Q: At the middle of this site, one arginine of the target sits among several acidic side chains of the antibody. The target is the molybdopterin synthase sulfur carrier subunit from an unclassified Candidatus Bathyarchaeota, and the binder is an antibody Fv. Both sequences follow, each chain numbered sequentially.
Target: MSARALPVLVSKSLHVSVRFFTTLREVTGKKEETLEFPKGKTVTVDRVLKRLTQRYGREFVEYVYDGKTGEVKGFIQFLVNGRSTSSLKGLATRLADGDVLAIIPPVGGG
Starting Fv, HC then LC: VH: QVQLQQPGAELVKPGASVKLSCKASGYDITFDQMHWVKQRPGRGLEWIGRIEPRDDNVKYNEKFKSKATLTVDKPSSTAYMQLSSLTSEDSAVYYCARTVEGGDGDELYWGQGTTVTVSS VL: QAVVTQESALTTSPGETVTLTCRSSTGAITYPMTANWVQEKPDHLFTGLIGGTSNRIPGVPARFSGSLIGNKAALTITGAQTEDEAIYFCALDDYYPLVFGGGTKLTVL

This is the structural model for those sequences.
């Protein structure tokens, strides 16, 4: 019985799934999106946010960033695999292949 | 060394279409953004749109939505812009420019431009 | 839609420091909006200089630097050279469209 060769999955990229909630679903038109990054490059939450601004434009920027300071609005939560980035390295938190980033704005009354 | 190769000139008739090419050499364009820019004398530079080769996502300047169509052929590392229903207003130099993954995404490397002349 | 304003012309001399500015009609240039600087030499030779407001593109001479000064983006050439005579465009990335200024003609006498 000969050993059957398994298909070799050669990935040139690191994949991060981004989950959108509330208004961000309207801005992006999606509940979730998978982003691709070149292998060998460090990917942080901040880098993911830059990709999203490049994809979705001014409406995303105005929702996420304070227009006067350029900083991410303090009431938006970021979870990496369910863990808050405030308990990690904030926007500098590194993401691995297959990680899930949730972007959670405040929940209104509900 | 990043190089974007564009044909030098295209002579076309009013009402026709033209497909401009922008061939990248020396790198994988998958993670780039490829931009197209129009230059007319006295009119400065106008951004036409950009395409992300990764998933063919395109964004157009509203002014050019009915004029330009952006595509990419990844195997050949070539971006294309088709201009339709040509008029004298379309006579211009057209540049492709790319952003490089790993920078801030705003670093543009320019092609030499293609001069399109629409002759009556 | 933002209107991007640059000086129409500036004159400098070899060895001098010159600063070109770029202003948005919408106000201060605040992250994640950034400014890019592009040099045009004769025969439509475009060369990127600065991206992300302050990041010098690899291969660009160290005399070129980008910064923010007040509400404006700035391109500074420290020790201008005769080959720096060119037209310099500012491009603001306001997350579509990318908006170009009218360009500054720099003369180096």
Which arginine is it, and what surrounds it?

A: It is target R55. HC E52 and D55, both in CDR-H2, form salt bridges with it, and HC N57 packs against it. Nearby, HC E101 bridges target R47 and R51, HC F31 lies on target E36, F37 and P38, and LC Y31, P32 and Y95 cover a patch around target V61 and Y65. Structures and outcomes here are all computational estimates from predicted interfaces; nothing has been measured.

Q: Trial 1 changes two neighbours in CDR-H3, HC G102E and G103N. In the starting Fv, G102 only grazes target K41 and R47, and G103 has no steady contact. What happens?

A: The pair is predicted to bind more tightly, so both edits enter the template. E102 forms a salt bridge with target K41, and its backbone hydrogen-bonds to R47. The N103 side chain hydrogen-bonds to the backbone of T42. A likely reason is that an acidic and a polar side chain give this basic, polar edge partners that glycine cannot. The two edits are not separated.

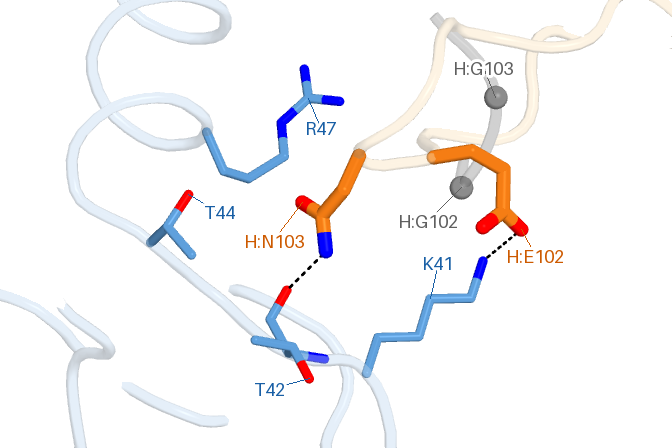
HC G102E and G103N beside target K41, T42, T44 and R47, with the old side chains in gray, the new ones in orange and the target in blue. Here and below, any dashes link polar atoms that lie close in one sampled model; only those that persist from model to model count as bonds in the text.

Q: Trial 2 combines HC T30K in CDR-H1 with LC Y31T and P32I in CDR-L1. T30 has no steady contact, while Y31 packs on target Y65 and P32 on T53, V61 and Y65. Does the trio help?

A: The modelled interface improves, and all three edits join the template. HC K30 forms a salt bridge with target E36, packs on it, and hydrogen-bonds to S13. The light chain gives up contact: T31 only brushes G70, and I32 keeps Y65 but not T53 or V61. The new charge pairing at E36 may outweigh that loss, though no trial tests K30 alone.

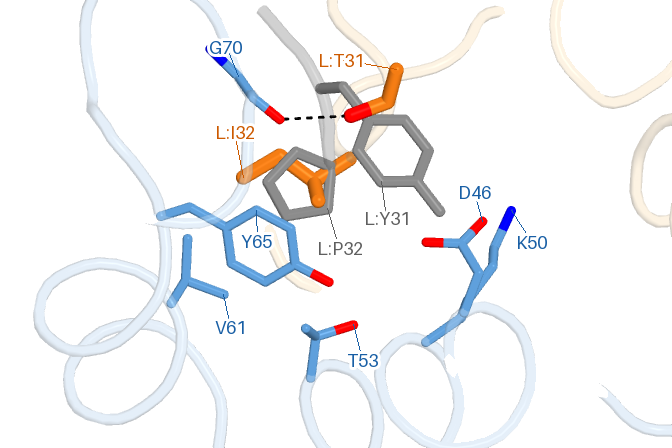
LC Y31T and P32I near target D46, K50, T53, V61, Y65 and G70.

Q: Trial 3 pairs HC R54Q in CDR-H2 with LC D93F in CDR-L3. R54 bridges target E33 but also sits near R51 and R55, which share its charge. Is the swap worthwhile?

A: It scores below the template, which stays unchanged. Q54 makes several contacts: hydrogen bonds to R51 and to the backbone of T34 and E36, plus packing on L35 and E36. What it cannot offer is a positive charge for E33, which may matter more than easing the crowding of arginines. LC F93 merely touches Q54 of the target, and its share is unknown.

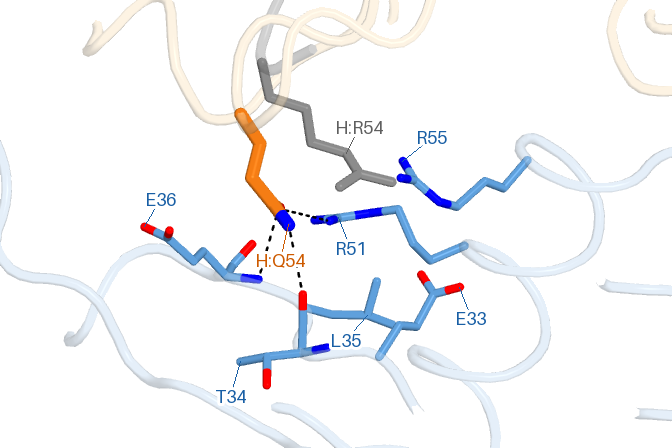
HC R54Q among target E33, T34, L35, E36, R51 and R55.

Q: Trial 4 takes HC T99Q, at the start of CDR-H3, with LC T30N in CDR-L1. T99 has no steady contact, and LC T30 packs on target G70. What does the extra polarity do?

A: This pair is predicted to weaken binding severely, so neither edit is kept. HC Q99 barely reaches target Q54, while LC N30 trades its packing on G70 for a hydrogen bond to the backbone of G67. The whole pose shifts, and HC E101 loses its backbone hydrogen bond to K41. The bulkier Q99 may disturb the loop, but this trial cannot assign blame.

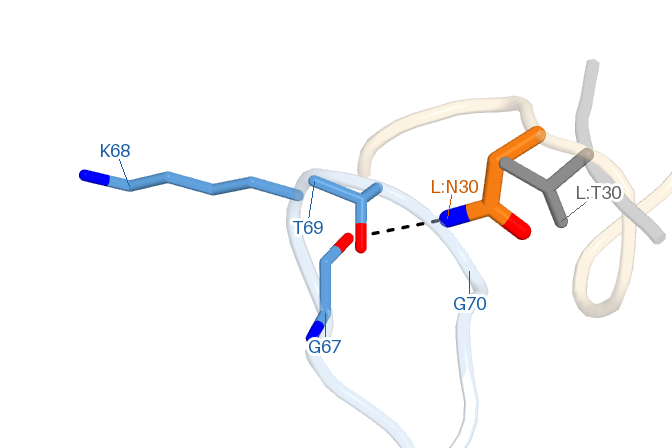
LC T30N near target G67, K68, T69 and G70.

Q: Trial 5 brings HC R54Q together with LC T30N. Do they suit each other better?

A: They are less likely to bind than the template, by the model, and are dropped. Q54 again loses the bridge to target E33, keeping packing on E36 and a hydrogen bond to its backbone. LC N30 holds G70 and adds contacts with G67 and T69, yet the design still falls. HC N57 also loses its packing on R55. The missing charge at position 54 is again a plausible reason.

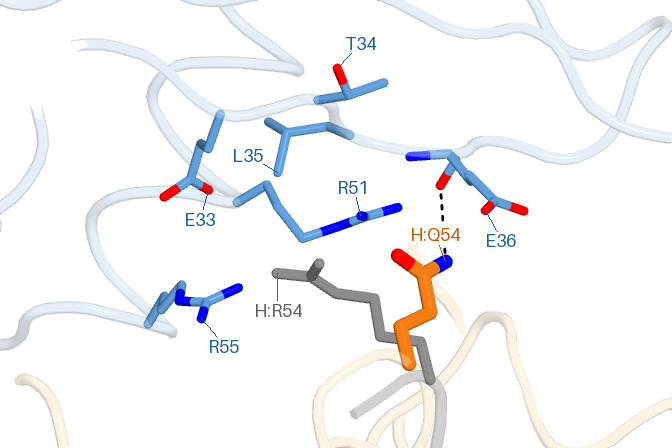
HC R54Q with target E33, T34, L35, E36, R51 and R55.

Q: Trial 6 has three edits: HC R54Q, HC T99Q and LC A28P. LC A28, in CDR-L1, has no steady contact. How does the trio fare?

A: Far below the template, which carries on as it was. Q54 only packs on target E36, Q99 just touches Q54, and LC P28 still meets nothing. HC E102 loses its backbone hydrogen bond to R47, and HC N57 its packing on R55. Swapping out R54 removes the partner of E33, but the contacts don't show how much each edit costs.

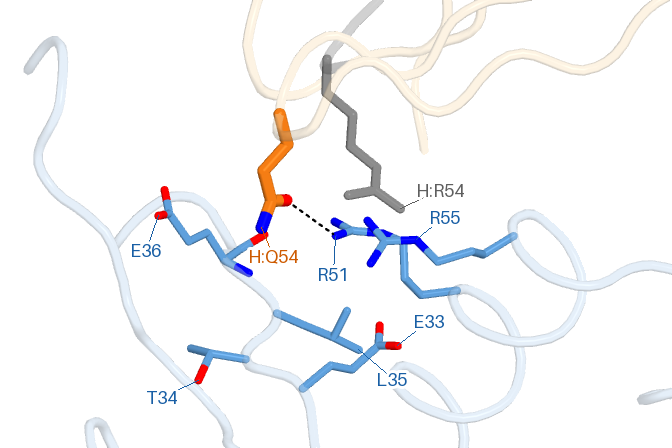
HC R54Q in the triple edit, with target E33, T34, L35, E36, R51 and R55.

Q: Trial 7 puts HC D55Y and N57I, both in CDR-H2, with LC T30N. D55 bridges target R55 and N57 packs on it. Can larger side chains hold that arginine?

A: The modelled interface deteriorates sharply, and the template stands. Y55 and I57 both pack on target R55, and Y55 hydrogen-bonds to the backbone of E36, but the salt bridge from position 55 is gone. Packing probably does not repay the lost charge pairing. HC K30 also loses S13, and LC N30 makes only glancing contacts.

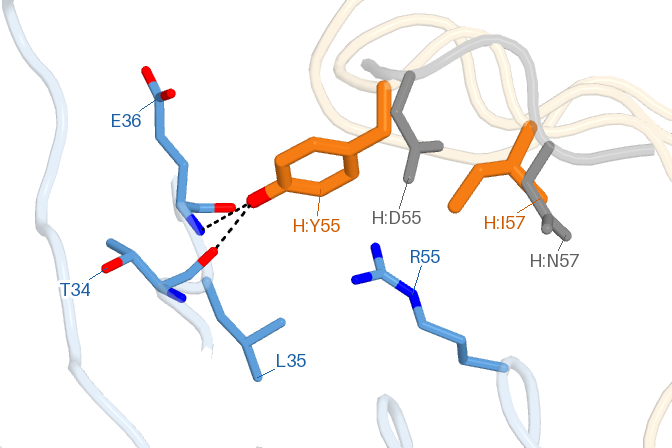
HC D55Y and N57I around target T34, L35, E36 and R55.

Q: Trial 8 keeps the charge at that position, with HC D55E, again beside LC T30N. Is a longer acid acceptable?

A: The pair still scores below the template, though the drop is less severe than in trial 7. E55 keeps the salt bridge with target R55, and LC N30 still packs on G70, so the edited positions do not explain the result. Elsewhere, HC K30 loses its hydrogen bond to S13 and HC Q33 its packing on Q54. Neither edit is carried forward.

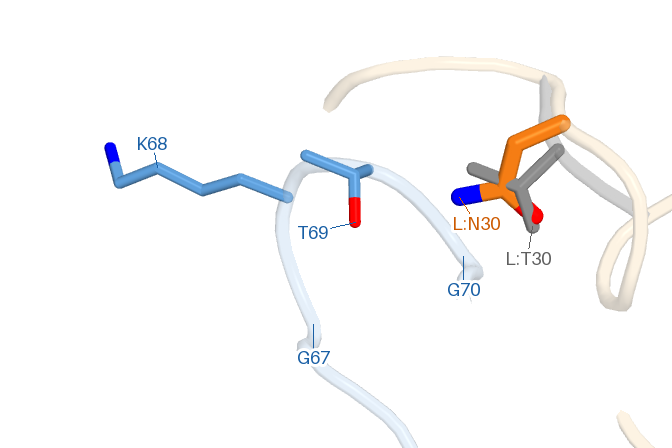
LC T30N by target G67, K68, T69 and G70.

Q: Trial 9 is HC R54Q with LC A28P. What does it show?

A: Binding is predicted to be weaker, and the template does not change. Q54 packs on target E36 and hydrogen-bonds to the backbone of T34, without the bridge to E33; P28 finds no steady contact. This pair is trial 6 without T99Q, and it falls less far, so Q99 appears to add harm of its own.

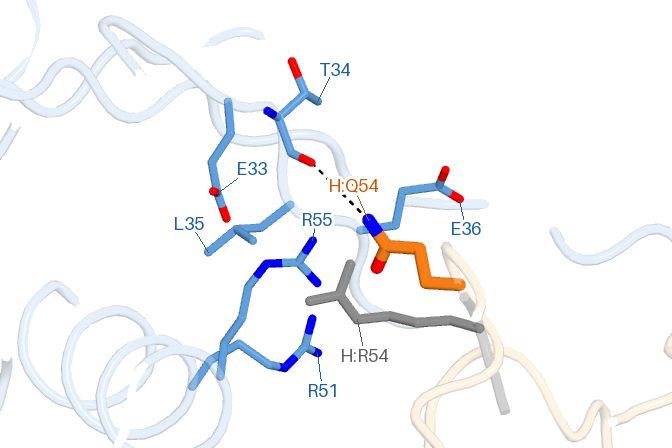
HC R54Q facing target E33, T34, L35, E36, R51 and R55.

Q: Trial 10 tries HC N57I with LC A28P. Is a greasy side chain at 57 tolerated here?

A: By the model, this version is less likely to bind, so the template is kept. I57 packs on target R55 just as N57 does, and P28 only skims K68. However, HC E52 loses its salt bridge with R55, and HC K30 its hydrogen bond to S13. Isoleucine brings no polarity to a charged neighbourhood, which may be part of the reason.

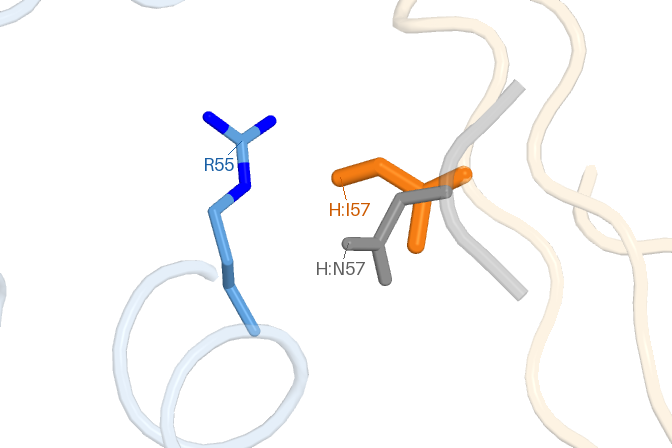
HC N57I against target R55.

Q: Trial 11 alters three positions: HC F31M in CDR-H1, HC N103T in CDR-H3 and LC I32L in CDR-L1. All three residues touch the target in the template. Are these milder swaps safe?

A: They are predicted to bind much more weakly together, and none is adopted. HC M31 keeps target E36 and P38 but loses F37, perhaps because it lacks the flat aromatic ring. T103 loses the hydrogen bond to the backbone of T42, while LC L32 holds Y65 and adds G70. The pose shifts and HC Q33 lets go of Q54, so the separate effects stay tangled.

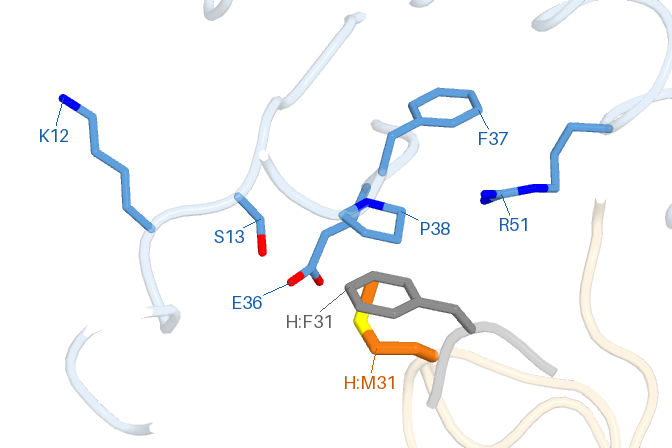
HC F31M close to target K12, S13, E36, F37, P38 and R51.

Q: Trial 12 tests HC R54Q and T99Q with no light-chain edit. Does that change the picture?

A: No: the pair scores far below the template, which is retained. Q54 packs on target E36 and hydrogen-bonds to R51 but leaves E33 without its bridge. Q99 again only touches Q54. HC E101 loses its backbone hydrogen bond to K41 and its packing on R47. The steep fall therefore needs no light-chain edit.

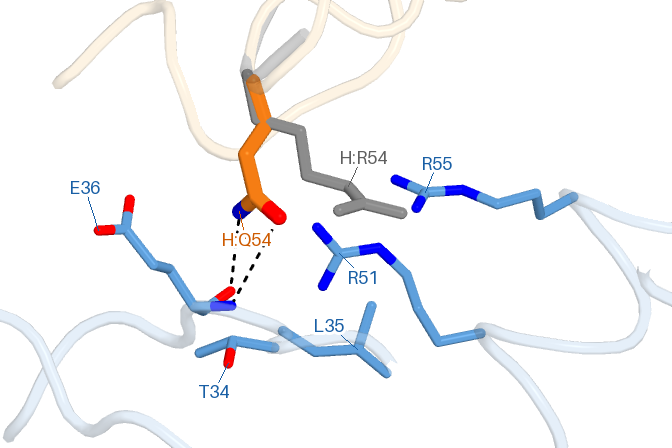
HC R54Q near target T34, L35, E36, R51 and R55, with the old binder laid onto the new pose.

Q: Trial 13 leaves R54 in place and combines HC T99Q with LC A28P. What now?

A: Predicted binding is again much weaker, and both edits are left out. Q99 scarcely meets target Q54, and P28 meets nothing steady. HC K30 loses S13 and HC Q33 its packing on Q54. Since R54 is intact, its loss cannot be the cause here; a larger side chain at 99 that gains almost no contact is a reasonable suspect.

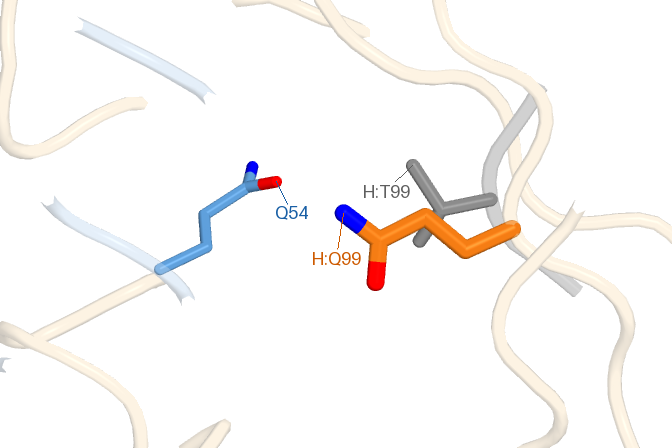
HC T99Q next to target Q54.

Q: Trial 14 makes three heavy-chain edits: F31N, R50T and K59R. F31 packs on target E36, F37 and P38, R50 hydrogen-bonds to the backbone of Q54, and K59 only grazes R55 and G57. What becomes of the interface?

A: It is predicted to be far worse, and the template holds. The model cannot settle on a reliable placement, so contacts for the new residues would mean little. N31 is smaller and polar, a poor substitute for an aromatic ring over F37 and P38, and T50 is shorter and uncharged. Which edit does most damage is unresolved.

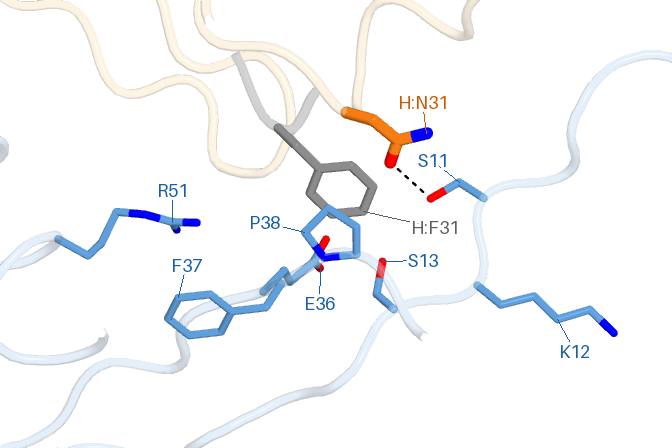
HC F31N near target S11, K12, S13, E36, F37, P38 and R51.

Q: Trial 15 replaces two acids with greasy residues, HC E52I and E102L. E52 bridges target R55, and E102 gives a backbone hydrogen bond to R47. Can the site accept that?

A: The pair is much less likely to bind, by the model, and is rejected. I52 has no steady contact, so its bridge to target R55 disappears. L102 keeps only a backbone hydrogen bond, now to K41. The pose shifts, and HC Q33, K30 and N57 lose contacts too. Removing two negative charges from a basic surface is the likely reason.

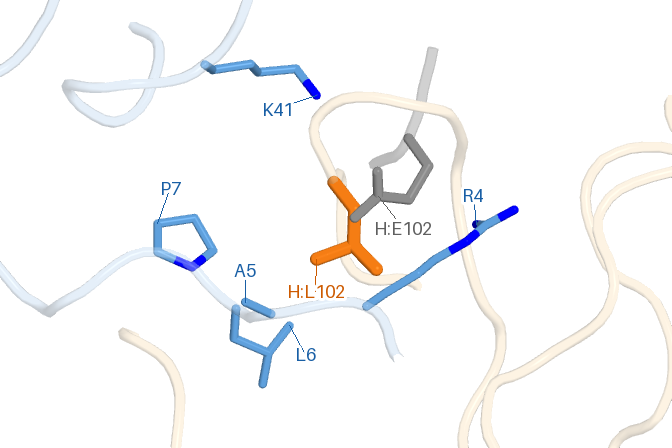
HC E102L by target R4, A5, L6, P7 and K41, with the old binder laid onto the new pose.

Q: Trial 16 edits HC K30T and N103D. K30 pairs with target E36 and S13, and N103 hydrogen-bonds to the backbone of T42. Does an acid at 103 make up for the lysine?

A: It does not: the modelled interface deteriorates greatly, and the template stays. D103 gains a salt bridge with target R47 but loses T42, and T30 has no steady contact. The loss of the positive charge facing E36 probably weighs heavily, although the two edits are not separated.

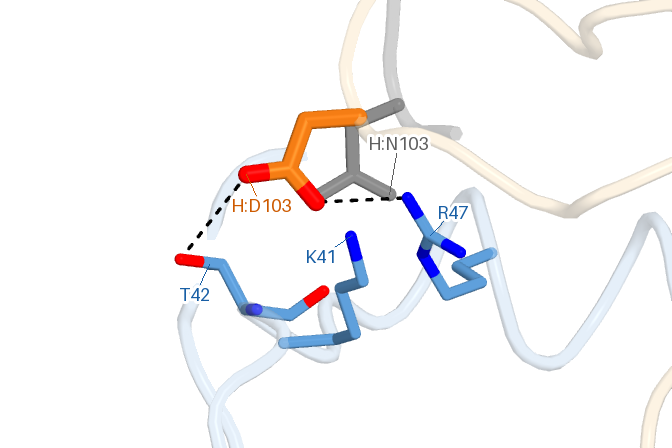
HC N103D beside target K41, T42 and R47.

Q: Which design stands at the end?

A: The template from trial 2, with HC T30K, G102E and G103N and LC Y31T and P32I. It is predicted to bind far more tightly than the starting Fv.
Final Fv, HC then LC: VH: QVQLQQPGAELVKPGASVKLSCKASGYDIKFDQMHWVKQRPGRGLEWIGRIEPRDDNVKYNEKFKSKATLTVDKPSSTAYMQLSSLTSEDSAVYYCARTVEENDGDELYWGQGTTVTVSS VL: QAVVTQESALTTSPGETVTLTCRSSTGAITTIMTANWVQEKPDHLFTGLIGGTSNRIPGVPARFSGSLIGNKAALTITGAQTEDEAIYFCALDDYYPLVFGGGTKLTVL

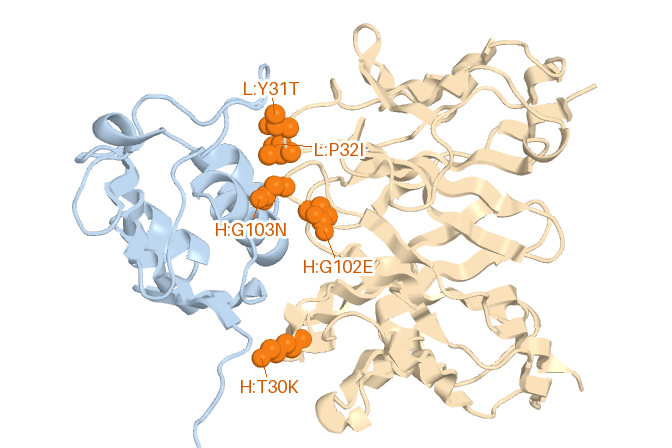
The whole final complex, with the target in pale blue, the binder in pale orange and the side chains that differ from the start as orange spheres.

Q: What does this target want from a binder?

A: The predictions favor matching its charges. Target R47, R51, R55 and K41 call for acids: HC E52, D55, E101 and E102, with D106 also bridging R47. At 55, tyrosine and even glutamate came in losing combinations, so aspartate is the safer choice. Target E33 and E36 favor positive partners, HC R54 and K30; every design with R54Q fell, though always alongside another edit.

HC 31 favors an aromatic ring over E36, F37 and P38. HC 103 favors asparagine, since threonine and aspartate both came with large losses, in mixed trials. HC R50 and Q33 are worth keeping for their contacts with Q54. On the light chain, I32, Y95 and Y96 supply packing, around Y65, V61 and Q54.

What to avoid is glutamine at HC 99, which accompanied a large predicted loss every time, and greasy residues in place of the acids. HC N57I, LC T30N and LC A28P never appeared in an improved design, but none was tried alone, so the case against them is weaker.